Substitutions in a minibinder against a DJ-1/PfpI domain

The target is a DJ-1/PfpI domain-containing protein, and the sequence shown may be just one domain of it. Its binding site is a group of loops bordered by helices.

Target sequence: MEKVCILLANGFETIEALTPLDYIRRVGGEKSAILVSTTGDLNVKSAQGVTVKADCLIDELDAETLTAIIIPGGLPGATSLRDNDQVINLIKIMYEDEKLVTAICAGPIVLEKAGILSGKNATSYPGFGDEMASAKYQNDRVVVDENIITARAPAIATDFALEIVKKIYGKKKFEEIKSNILYDI

Starting binder sequence: QEKKLPRDENGNPRPINLDDPEDRAALLAYFRRQEILPEQFDYVAEFLSYTYGQKDYDAVLAVYEEYLAQ

This is the structural model for those sequences.
Amino acid sequence: MEKVCILLANGFETIEALTPLDYIRRVGGEKSAILVSTTGDLNVKSAQGVTVKADCLIDELDAETLTAIIIPGGLPGATSLRDNDQVINLIKIMYEDEKLVTAICAGPIVLEKAGILSGKNATSYPGFGDEMASAKYQNDRVVVDENIITARAPAIATDFALEIVKKIYGKKKFEEIKSNILYDI
Amino acid sequence: QEKKLPRDENGNPRPINLDDPEDRAALLAYFRRQEILPEQFDYVAEFLSYTYGQKDYDAVLAVYEEYLAQ
């Protein structure tokens, strides 16, 4: 059973967290993707003022059960995740176990802090390249480098989420969800 | 030549002091190097606040406007 972890801190970018949650749950069911609070409080407030109740706290996770991790952008959400040692350690474990690690917008700076971007192709929101100096910085909307997926900005959340579905569930499921959500019309 | 935003002895971001000419020059070089568009400025300014301790939005904007004038 696939289990995807979306990490939240206060000030996360709403659609960057909720779009992949929505798409992954459409494919794998409600338990296939979970919101995980890193704040110690299940209620996490987005950068746009939306409060969501996370499914669990990061303290409750067992990294061995996870298929993938998703780092949304948003400020101060992304910088809070970057400065959280539990988040950094989880990313390192996921990467060392060759599991899927993903980030969008400002989120890729968290991957750099974890030390996993050295020599990898990656993107982010414009202006964050100095905070990802080890990466081969790209200006593409979505960048896939083996088990690392990065994407640029909130408007790219759909493409980011679809790429994650493709990586976890394969091309057939990817095409089914694209059709279901009317992506190509 | 290529001034970077300020870091401490451990390589971590440290607060930008815009009264320090070296820090101010680094911020100007950053805007020039990253080619920050006006519509991207607010997000970048917020990032600088949380990472480089620069809480004075108007002071950062003044440096950005100096960059644009060049």
């Amino acid at each position: 059973m696939e289990k995807v972890c979306i990490l939240l801190a206060n000030g996360f970018e709403t659609i960057e967290a909720l779009t992949p949650l929505d798409y992954i749950r459409r494919v794998g069911g409600e338990k296939s993707a979970i919101l995980v609070s890193t704040t110690g409080d299940l209620n996490v407030k987005s950068a746009q003022g939306v409060t969501v109740k996370a499914d669990c706290l990061i303290d409750e996770l067992d990294a061995e059960t996870l298929t993938a991790i998703i780092i949304p952008g948003g400020l101060p959400g992304a910088t809070s995740l970057r400065d959280n040692d539990q988040v950094i350690n989880l990313i390192k474990i996921m990467y060392e176990d060759e599991k899927l690690v993903t980030a969008i917008c400002a989120g890729p700076i968290v991957l750099e802090k974890a030390g996993i971007l050295s020599g990898k192709n990656a993107t982010s929101y414009p202006g964050f390249g100095d905070e990802m100096a080890s990466a081969k910085y790209q200006n593409d909307r979505v960048v896939v480098d083996e088990n690392i997926i990065t994407a640029r900005a909130p408007a790219i959340a759909t493409d980011f989420a679809l790429e994650i579905v493709k990586k976890i569930y394969g091309k057939k499921k990817f095409e089914e969800i694209k059709s279901n959500i009317l992506y190509d019309i | 030549q290529e001034k970077k935003l300020p870091r401490d002895e451990n390589g971590n971001p440290r607060p930008i002091n815009l009264d320090d000419p070296e820090d101010r020059a680094a911020l100007l070089a950053y805007f020039r190097r990253q080619e920050i568009l006006p519509e991207q400025f607010d997000y970048v300014a917020e990032f600088l606040s949380y990472t480089y301790g620069q809480k004075d939005y108007d002071a950062v904007l003044a440096v950005y406007e100096e960059y644009l004038a060049q």

On the target, Leu75 and Pro76 lie near Thr79 and Arg82, while the stretch from Tyr125 to Phe128 leads to the acidic Asp130 and Glu131. The binder meets this surface mainly through its first and second helices. It has 70 residues, and every target residue named here carries a higher number. All structures and changes in binding come from computation, not measurement. Each trial modifies the baseline, the best design so far.

Trial 1 makes the substitution E46D in the binder's second helix, where Glu46 rests against the target's Leu75. The variant is predicted to engage the target about as tightly as the baseline, which stays in place. The shorter Asp46 only grazes Leu75, suggesting that the glutamate's contact is worth little.

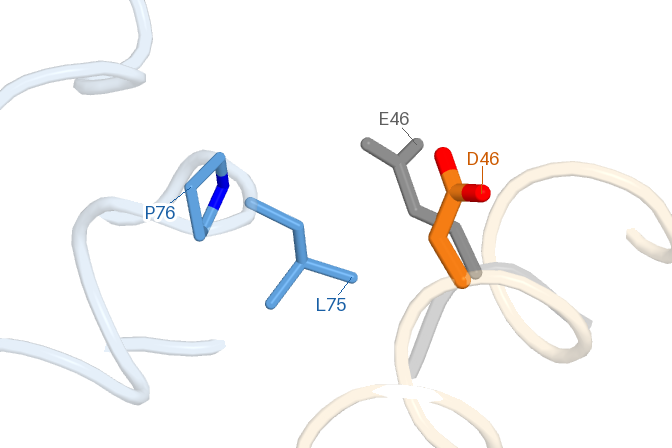
E46D near target Leu75 and Pro76, with the old side chain gray, the new one orange and target residues blue. The close-ups each come from a single predicted structure, whose polar contacts are dashed; the text counts only contacts that most of the models share.

Trial 2 tests I36Q+Y52H. The binder's loop residue Ile36 brushes Gly127, while its Tyr52 lies against Glu131 and hydrogen-bonds to it. Grafting the pair onto the baseline greatly loosens its predicted grip, and both are dropped. No reliable bound structure emerges, so the loss cannot be traced to particular contacts.

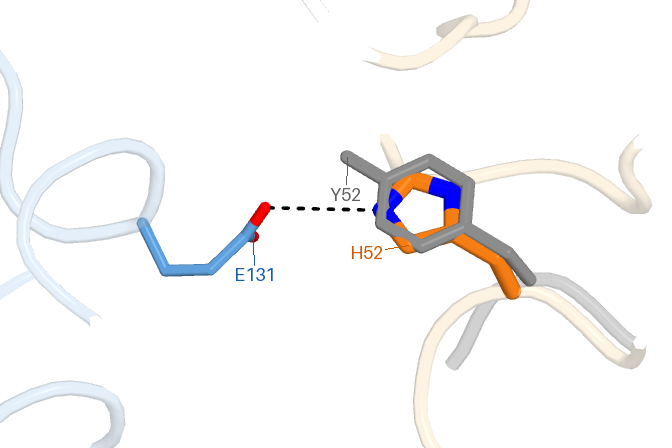
Y52H with target Glu131.

Trial 3, E46Q, puts an amide in place of the binder's carboxylate beside Leu75. The computed consequence is stronger binding, and this becomes the baseline. Gln46 keeps the same contact, so the likely benefit is the removal of charge beside a hydrophobic side chain, something aspartate does not offer.

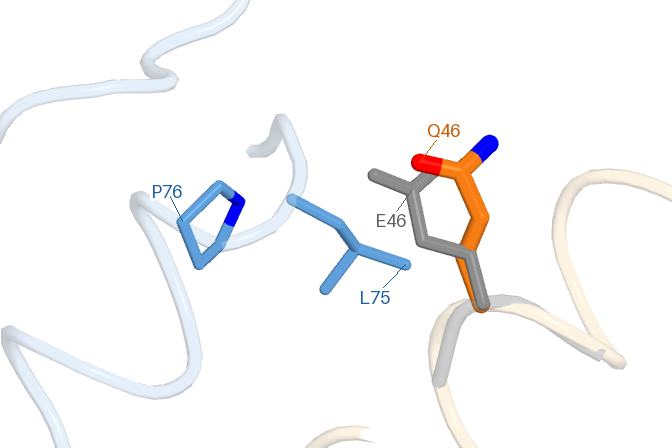
E46Q with target Leu75 and Pro76.

Trial 4, R7M, replaces a binder loop arginine that forms a salt bridge with Glu131. The variant is expected to associate less readily than the baseline and is set aside. Met7 finds no lasting contact, which suggests that the charge pairing is useful.

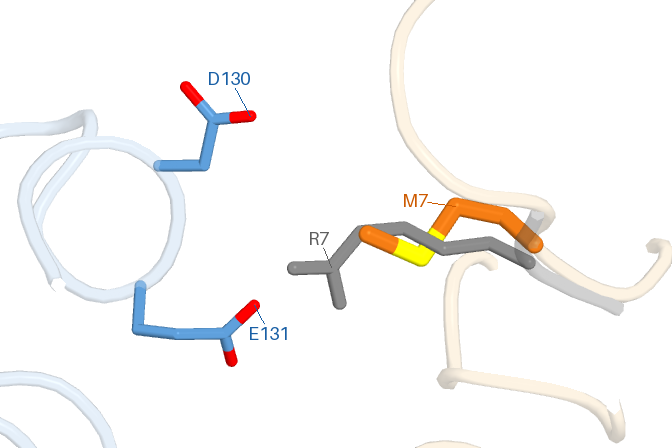
R7M with target Asp130 and Glu131.

Trial 5 combines K4R+P13L+I36L+F47I. In the binder's loops, Lys4 pairs with Asp130, Pro13 grazes Glu131, and Ile36 grazes Pro126 and Gly127. On its second helix, Phe47 presses against Phe128 and Glu131. This binder is predicted to engage far less tightly, and the baseline stands. The complex cannot be modelled with confidence. Losing the aromatic ring is a plausible cause, though the other substitutions may contribute.

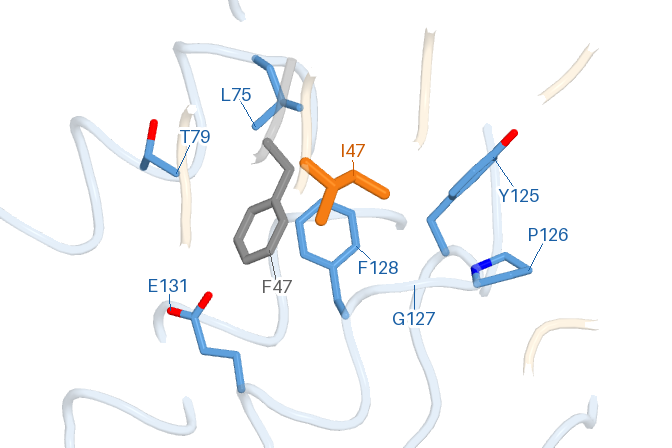
F47I among target residues including Phe128 and Glu131.

Trial 6 tests Q34N+E39G. Gln34, on the binder's first helix, touches Gly127 and hydrogen-bonds to Asp130, while Glu39, on the second, just reaches Tyr125. Adding the pair improves the modelled grip, and both are carried forward. Asn34 keeps the Gly127 contact without the hydrogen bond, and Gly39 still skims Tyr125. The binder's Tyr30 settles against Asp130 as Lys4 loses its salt bridge. These contacts do not clearly explain the gain.

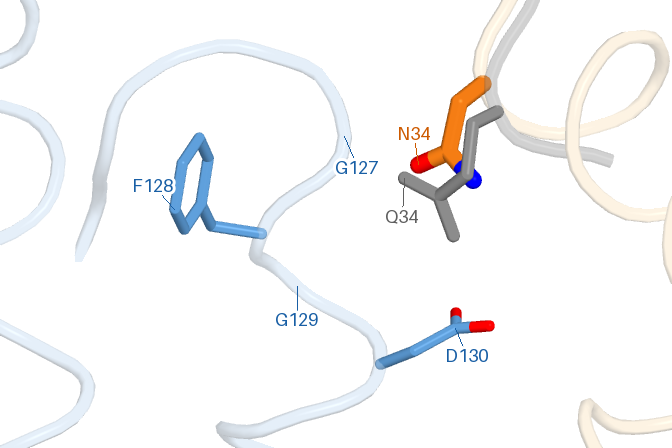
Q34N with target residues Gly127 to Asp130.

Trial 7, F47I+Y52F, alters the binder's ring against Phe128 and Glu131 and its tyrosine hydrogen-bonded to Glu131. The predicted result is much weaker binding, and neither is kept. Ile47 touches Gly127 and Phe128 but leaves Glu131, which Phe52 hardly reaches. The binder's Tyr30, Tyr43 and Tyr50 lose contact with Asp130, Ala106 and Thr79, respectively. Removing both ring and hydroxyl seems to unsettle the wider interface.

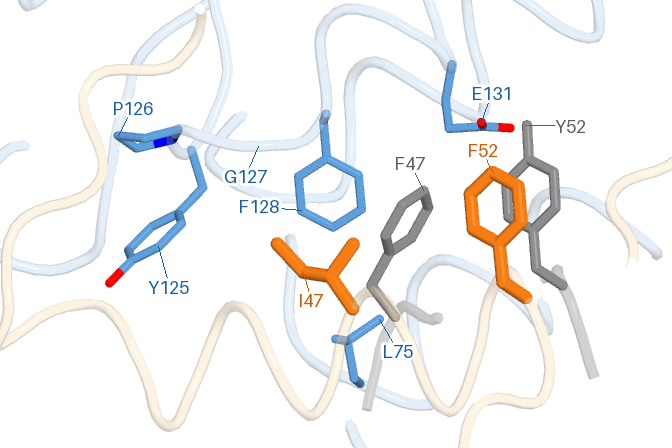
F47I+Y52F among target residues including Gly127, Phe128 and Glu131.

Trial 8 combines Q1S+Y30F+Y50E+V60A. The binder's Tyr30 lies against Gly127 and Asp130 and hydrogen-bonds to the Gly127 backbone, while Tyr50 covers Leu75, Pro76 and Thr79. Gln1 and Val60 make no steady contact. The variant is computed to associate more readily and becomes the baseline. Phe30 keeps the packing without the hydrogen bond, and Glu50 touches Pro76 and hydrogen-bonds to Thr79. New hydrogen bonds also join Asn34 to Asp130 and Gln46 to the Leu75 backbone. These polar links may explain the gain, but no single substitution can be credited.

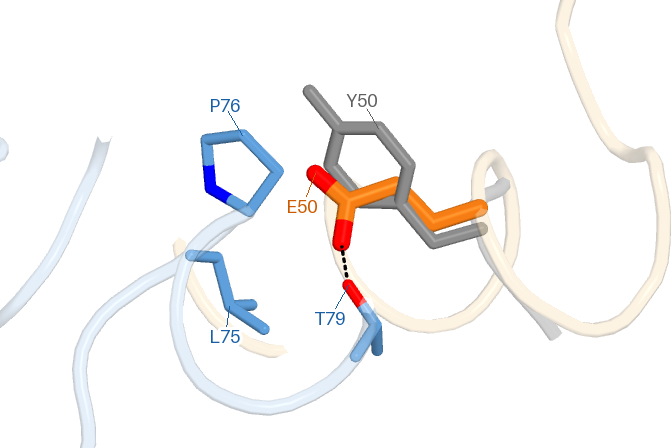
Y50E with target Leu75, Pro76 and Thr79.

Trial 9, N34Q+Q46E+E50Y+T51S, restores the starting residues opposite Asp130, Leu75 and Thr79, and trims the binder's Thr51, which leans on Arg82 and hydrogen-bonds to it. This binder is predicted to hold the target far less tightly and is discarded. The hydrogen bonds to Leu75 and Thr79 disappear, and Ser51 bonds to Arg82 without packing against it. Packing by Phe30, Ile36 and Tyr43 also thins. Together these losses probably outweigh the regained salt bridge from Lys4 to Asp130.

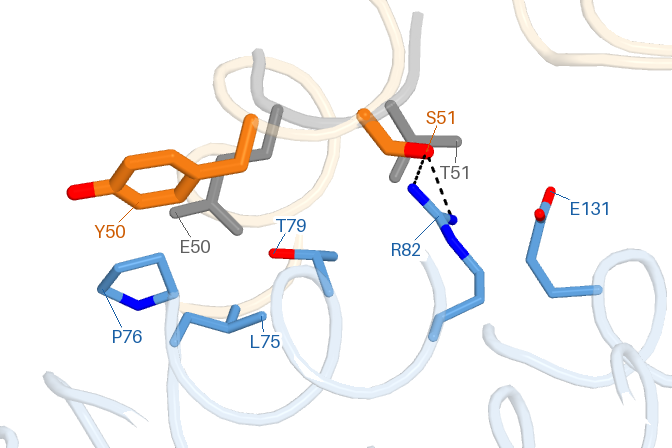
E50Y+T51S among target residues including Leu75, Thr79 and Arg82.

Trial 10, K3P+K4R, changes two binder loop lysines that have no lasting target contact in the baseline. The substitutions leave the predicted grip essentially unchanged and are not adopted. Arg4 forms a salt bridge with Asp130, but an ion pair from a probably mobile chain end may be worth little.

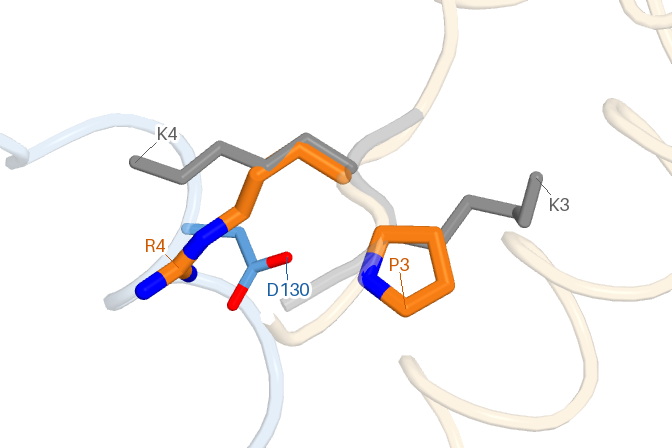
K3P+K4R with target Asp130.

Trial 11 tests K3P+A25E+K55I, at binder positions in the loops and first helix that lack steady target contacts. The computed effect is strengthened binding, and all three join the baseline. The new residues make no steady contact either. Elsewhere, Phe47 reaches Ile109, the Glu50 backbone hydrogen-bonds to Arg82, and Thr51 shifts its packing from Arg82 to Glu131. Tyr43 leaves Ala106, and Gln46 loses its hydrogen bond. The benefit appears indirect, perhaps through a change in how the binder sits.

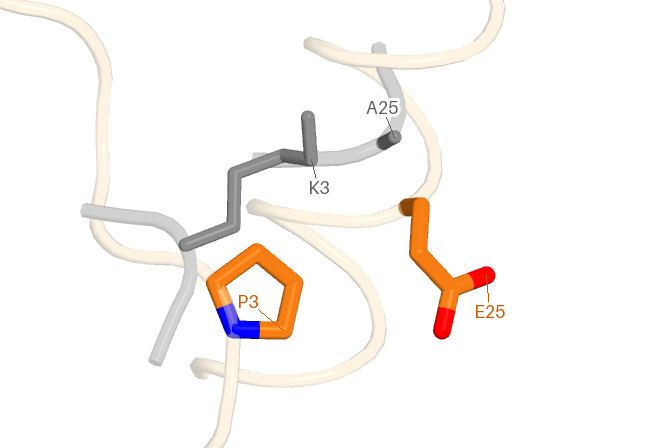
K3P+A25E, with no target residue near enough to draw.

Trial 12 tests N34V+E50M. The binder's Asn34 touches Gly127 and hydrogen-bonds to Asp130, while Glu50 now lies across Leu75, Pro76 and Thr79, hydrogen-bonding to the threonine. Introducing the pair sharply loosens the modelled grip, so the baseline is retained. Val34 and Met50 preserve the packing, and the backbone bond to Arg82 survives. Both side-chain hydrogen bonds vanish, however, suggesting that nonpolar contact cannot replace at least one of them.

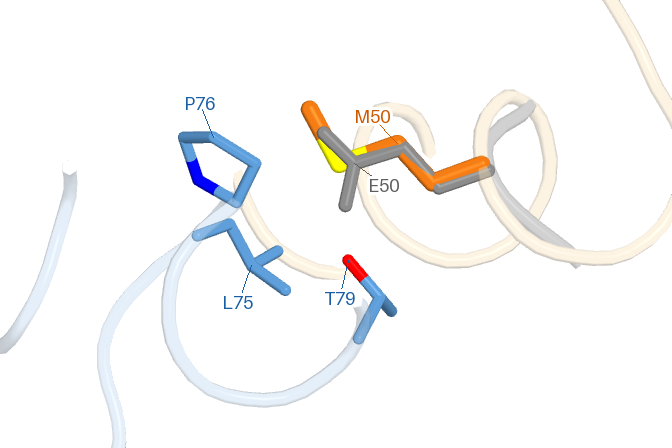
E50M with target Leu75, Pro76 and Thr79.

Trial 13 combines Q40H+V44I+E50Y along the binder's second helix. Gln40 rests on Tyr125 and Pro126, Val44 brushes both, and Glu50 bonds to Thr79 and Arg82. The expected consequence is greatly weakened binding, and none is kept. His40 loses Pro126, Ile44 makes only glancing contacts, and Tyr50 touches Pro76 and Thr79 with neither hydrogen bond. Ile36 and Gln46 also lose their packing. Suspicion again falls on position 50, although it is not isolated.

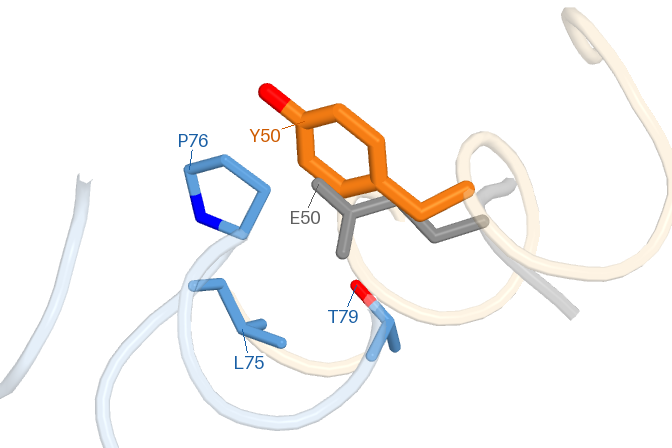
E50Y with target Leu75, Pro76 and Thr79.

Trial 14, S49G, removes a side chain on the binder's second helix that has no steady target contact. The variant is predicted to associate about as readily as the baseline, which remains. Gly49 likewise has no partner, consistent with a position that matters little to recognition.

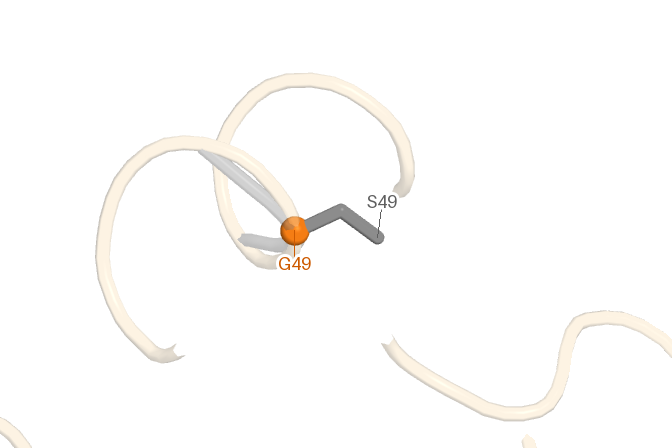
S49G, with no target residue near enough to draw.

Trial 15 tests I36W+Y43L+Q46N+E50F. The binder's Tyr43 hydrogen-bonds to the Gly74 backbone and nestles among Leu75, Cys105, Tyr125 and Phe128. Ile36 touches Pro126, Gln46 touches Leu75, and Glu50 bonds to Thr79 and Arg82. This binder is computed to engage far less tightly and is rejected. No dependable model of the complex results. Losing the well-enclosed tyrosine could be costly, but its share cannot be separated from the rest.

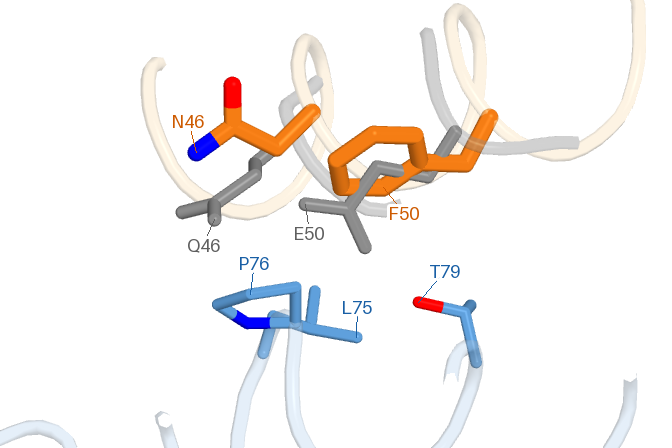
Q46N+E50F with target Leu75, Pro76 and Thr79.

Trial 16 combines I36V+F47W+T51W. The binder's Ile36 meets Pro126, Phe47 fits against Ile109, Phe128 and Glu131, and Thr51 spans Arg82 and Glu131. Placing these substitutions on the baseline greatly loosens its predicted grip, and they are dropped. The binder cannot be placed reliably on the target, possibly because two tryptophans overcrowd this helix face.

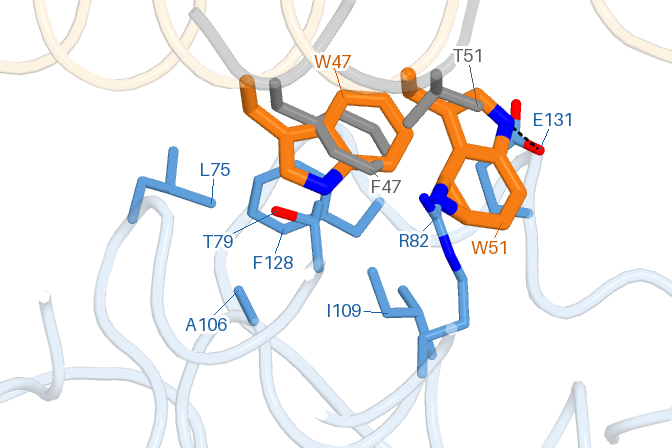
F47W+T51W among target residues including Arg82, Ile109, Phe128 and Glu131.

The best design is the one from trial 11, which carries Q1S+K3P+A25E+Y30F+Q34N+E39G+E46Q+Y50E+K55I+V60A. It is predicted to bind far better than the starting design, and its interface is modelled with confidence.

Final binder sequence: SEPKLPRDENGNPRPINLDDPEDREALLAFFRRNEILPGQFDYVAQFLSETYGQIDYDAALAVYEEYLAQ

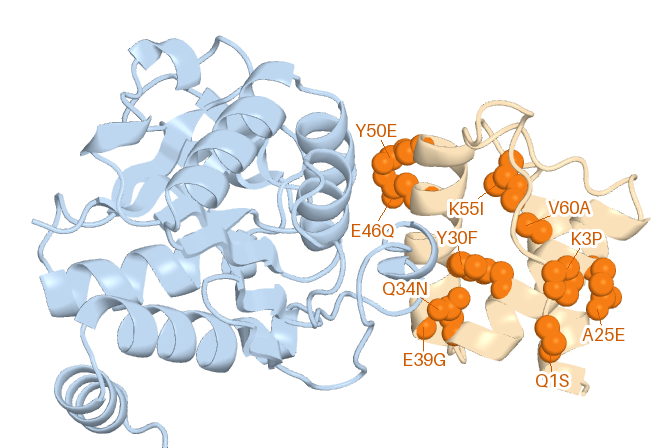
The final complex, with the target pale blue, the binder pale orange and side chains that differ from the start as orange spheres.

Against this target, the predictions favor a binder whose second helix offers aromatic side chains with polar neighbors. Tyr43 reaches the target's Gly74 and Cys105, Phe47 meets Ile109 and Phe128, and Tyr52 hydrogen-bonds to Glu131. Around them, the favored residues are glutamine at 40 against Tyr125, neutral glutamine at 46 beside Leu75, glutamate at 50 to bond with Thr79, and threonine at 51 for Arg82. The target's acidic Asp130 and Glu131 are met by the binder's Arg33, Asn34 and Arg7, with Phe30 and Ile36 packing on the adjoining loop.

Only the preferences for Gln46 and Arg7 rest on single substitutions, and the others are inferred from combinations or modelled contacts. With that caution, the predictions argue against removing the charge at binder position 7, putting an acid at 46, shrinking or enlarging Phe47, replacing Tyr43 or Tyr52, and trading the hydrogen-bonding side chains at 34, 50 and 51 for hydrophobic or aromatic ones.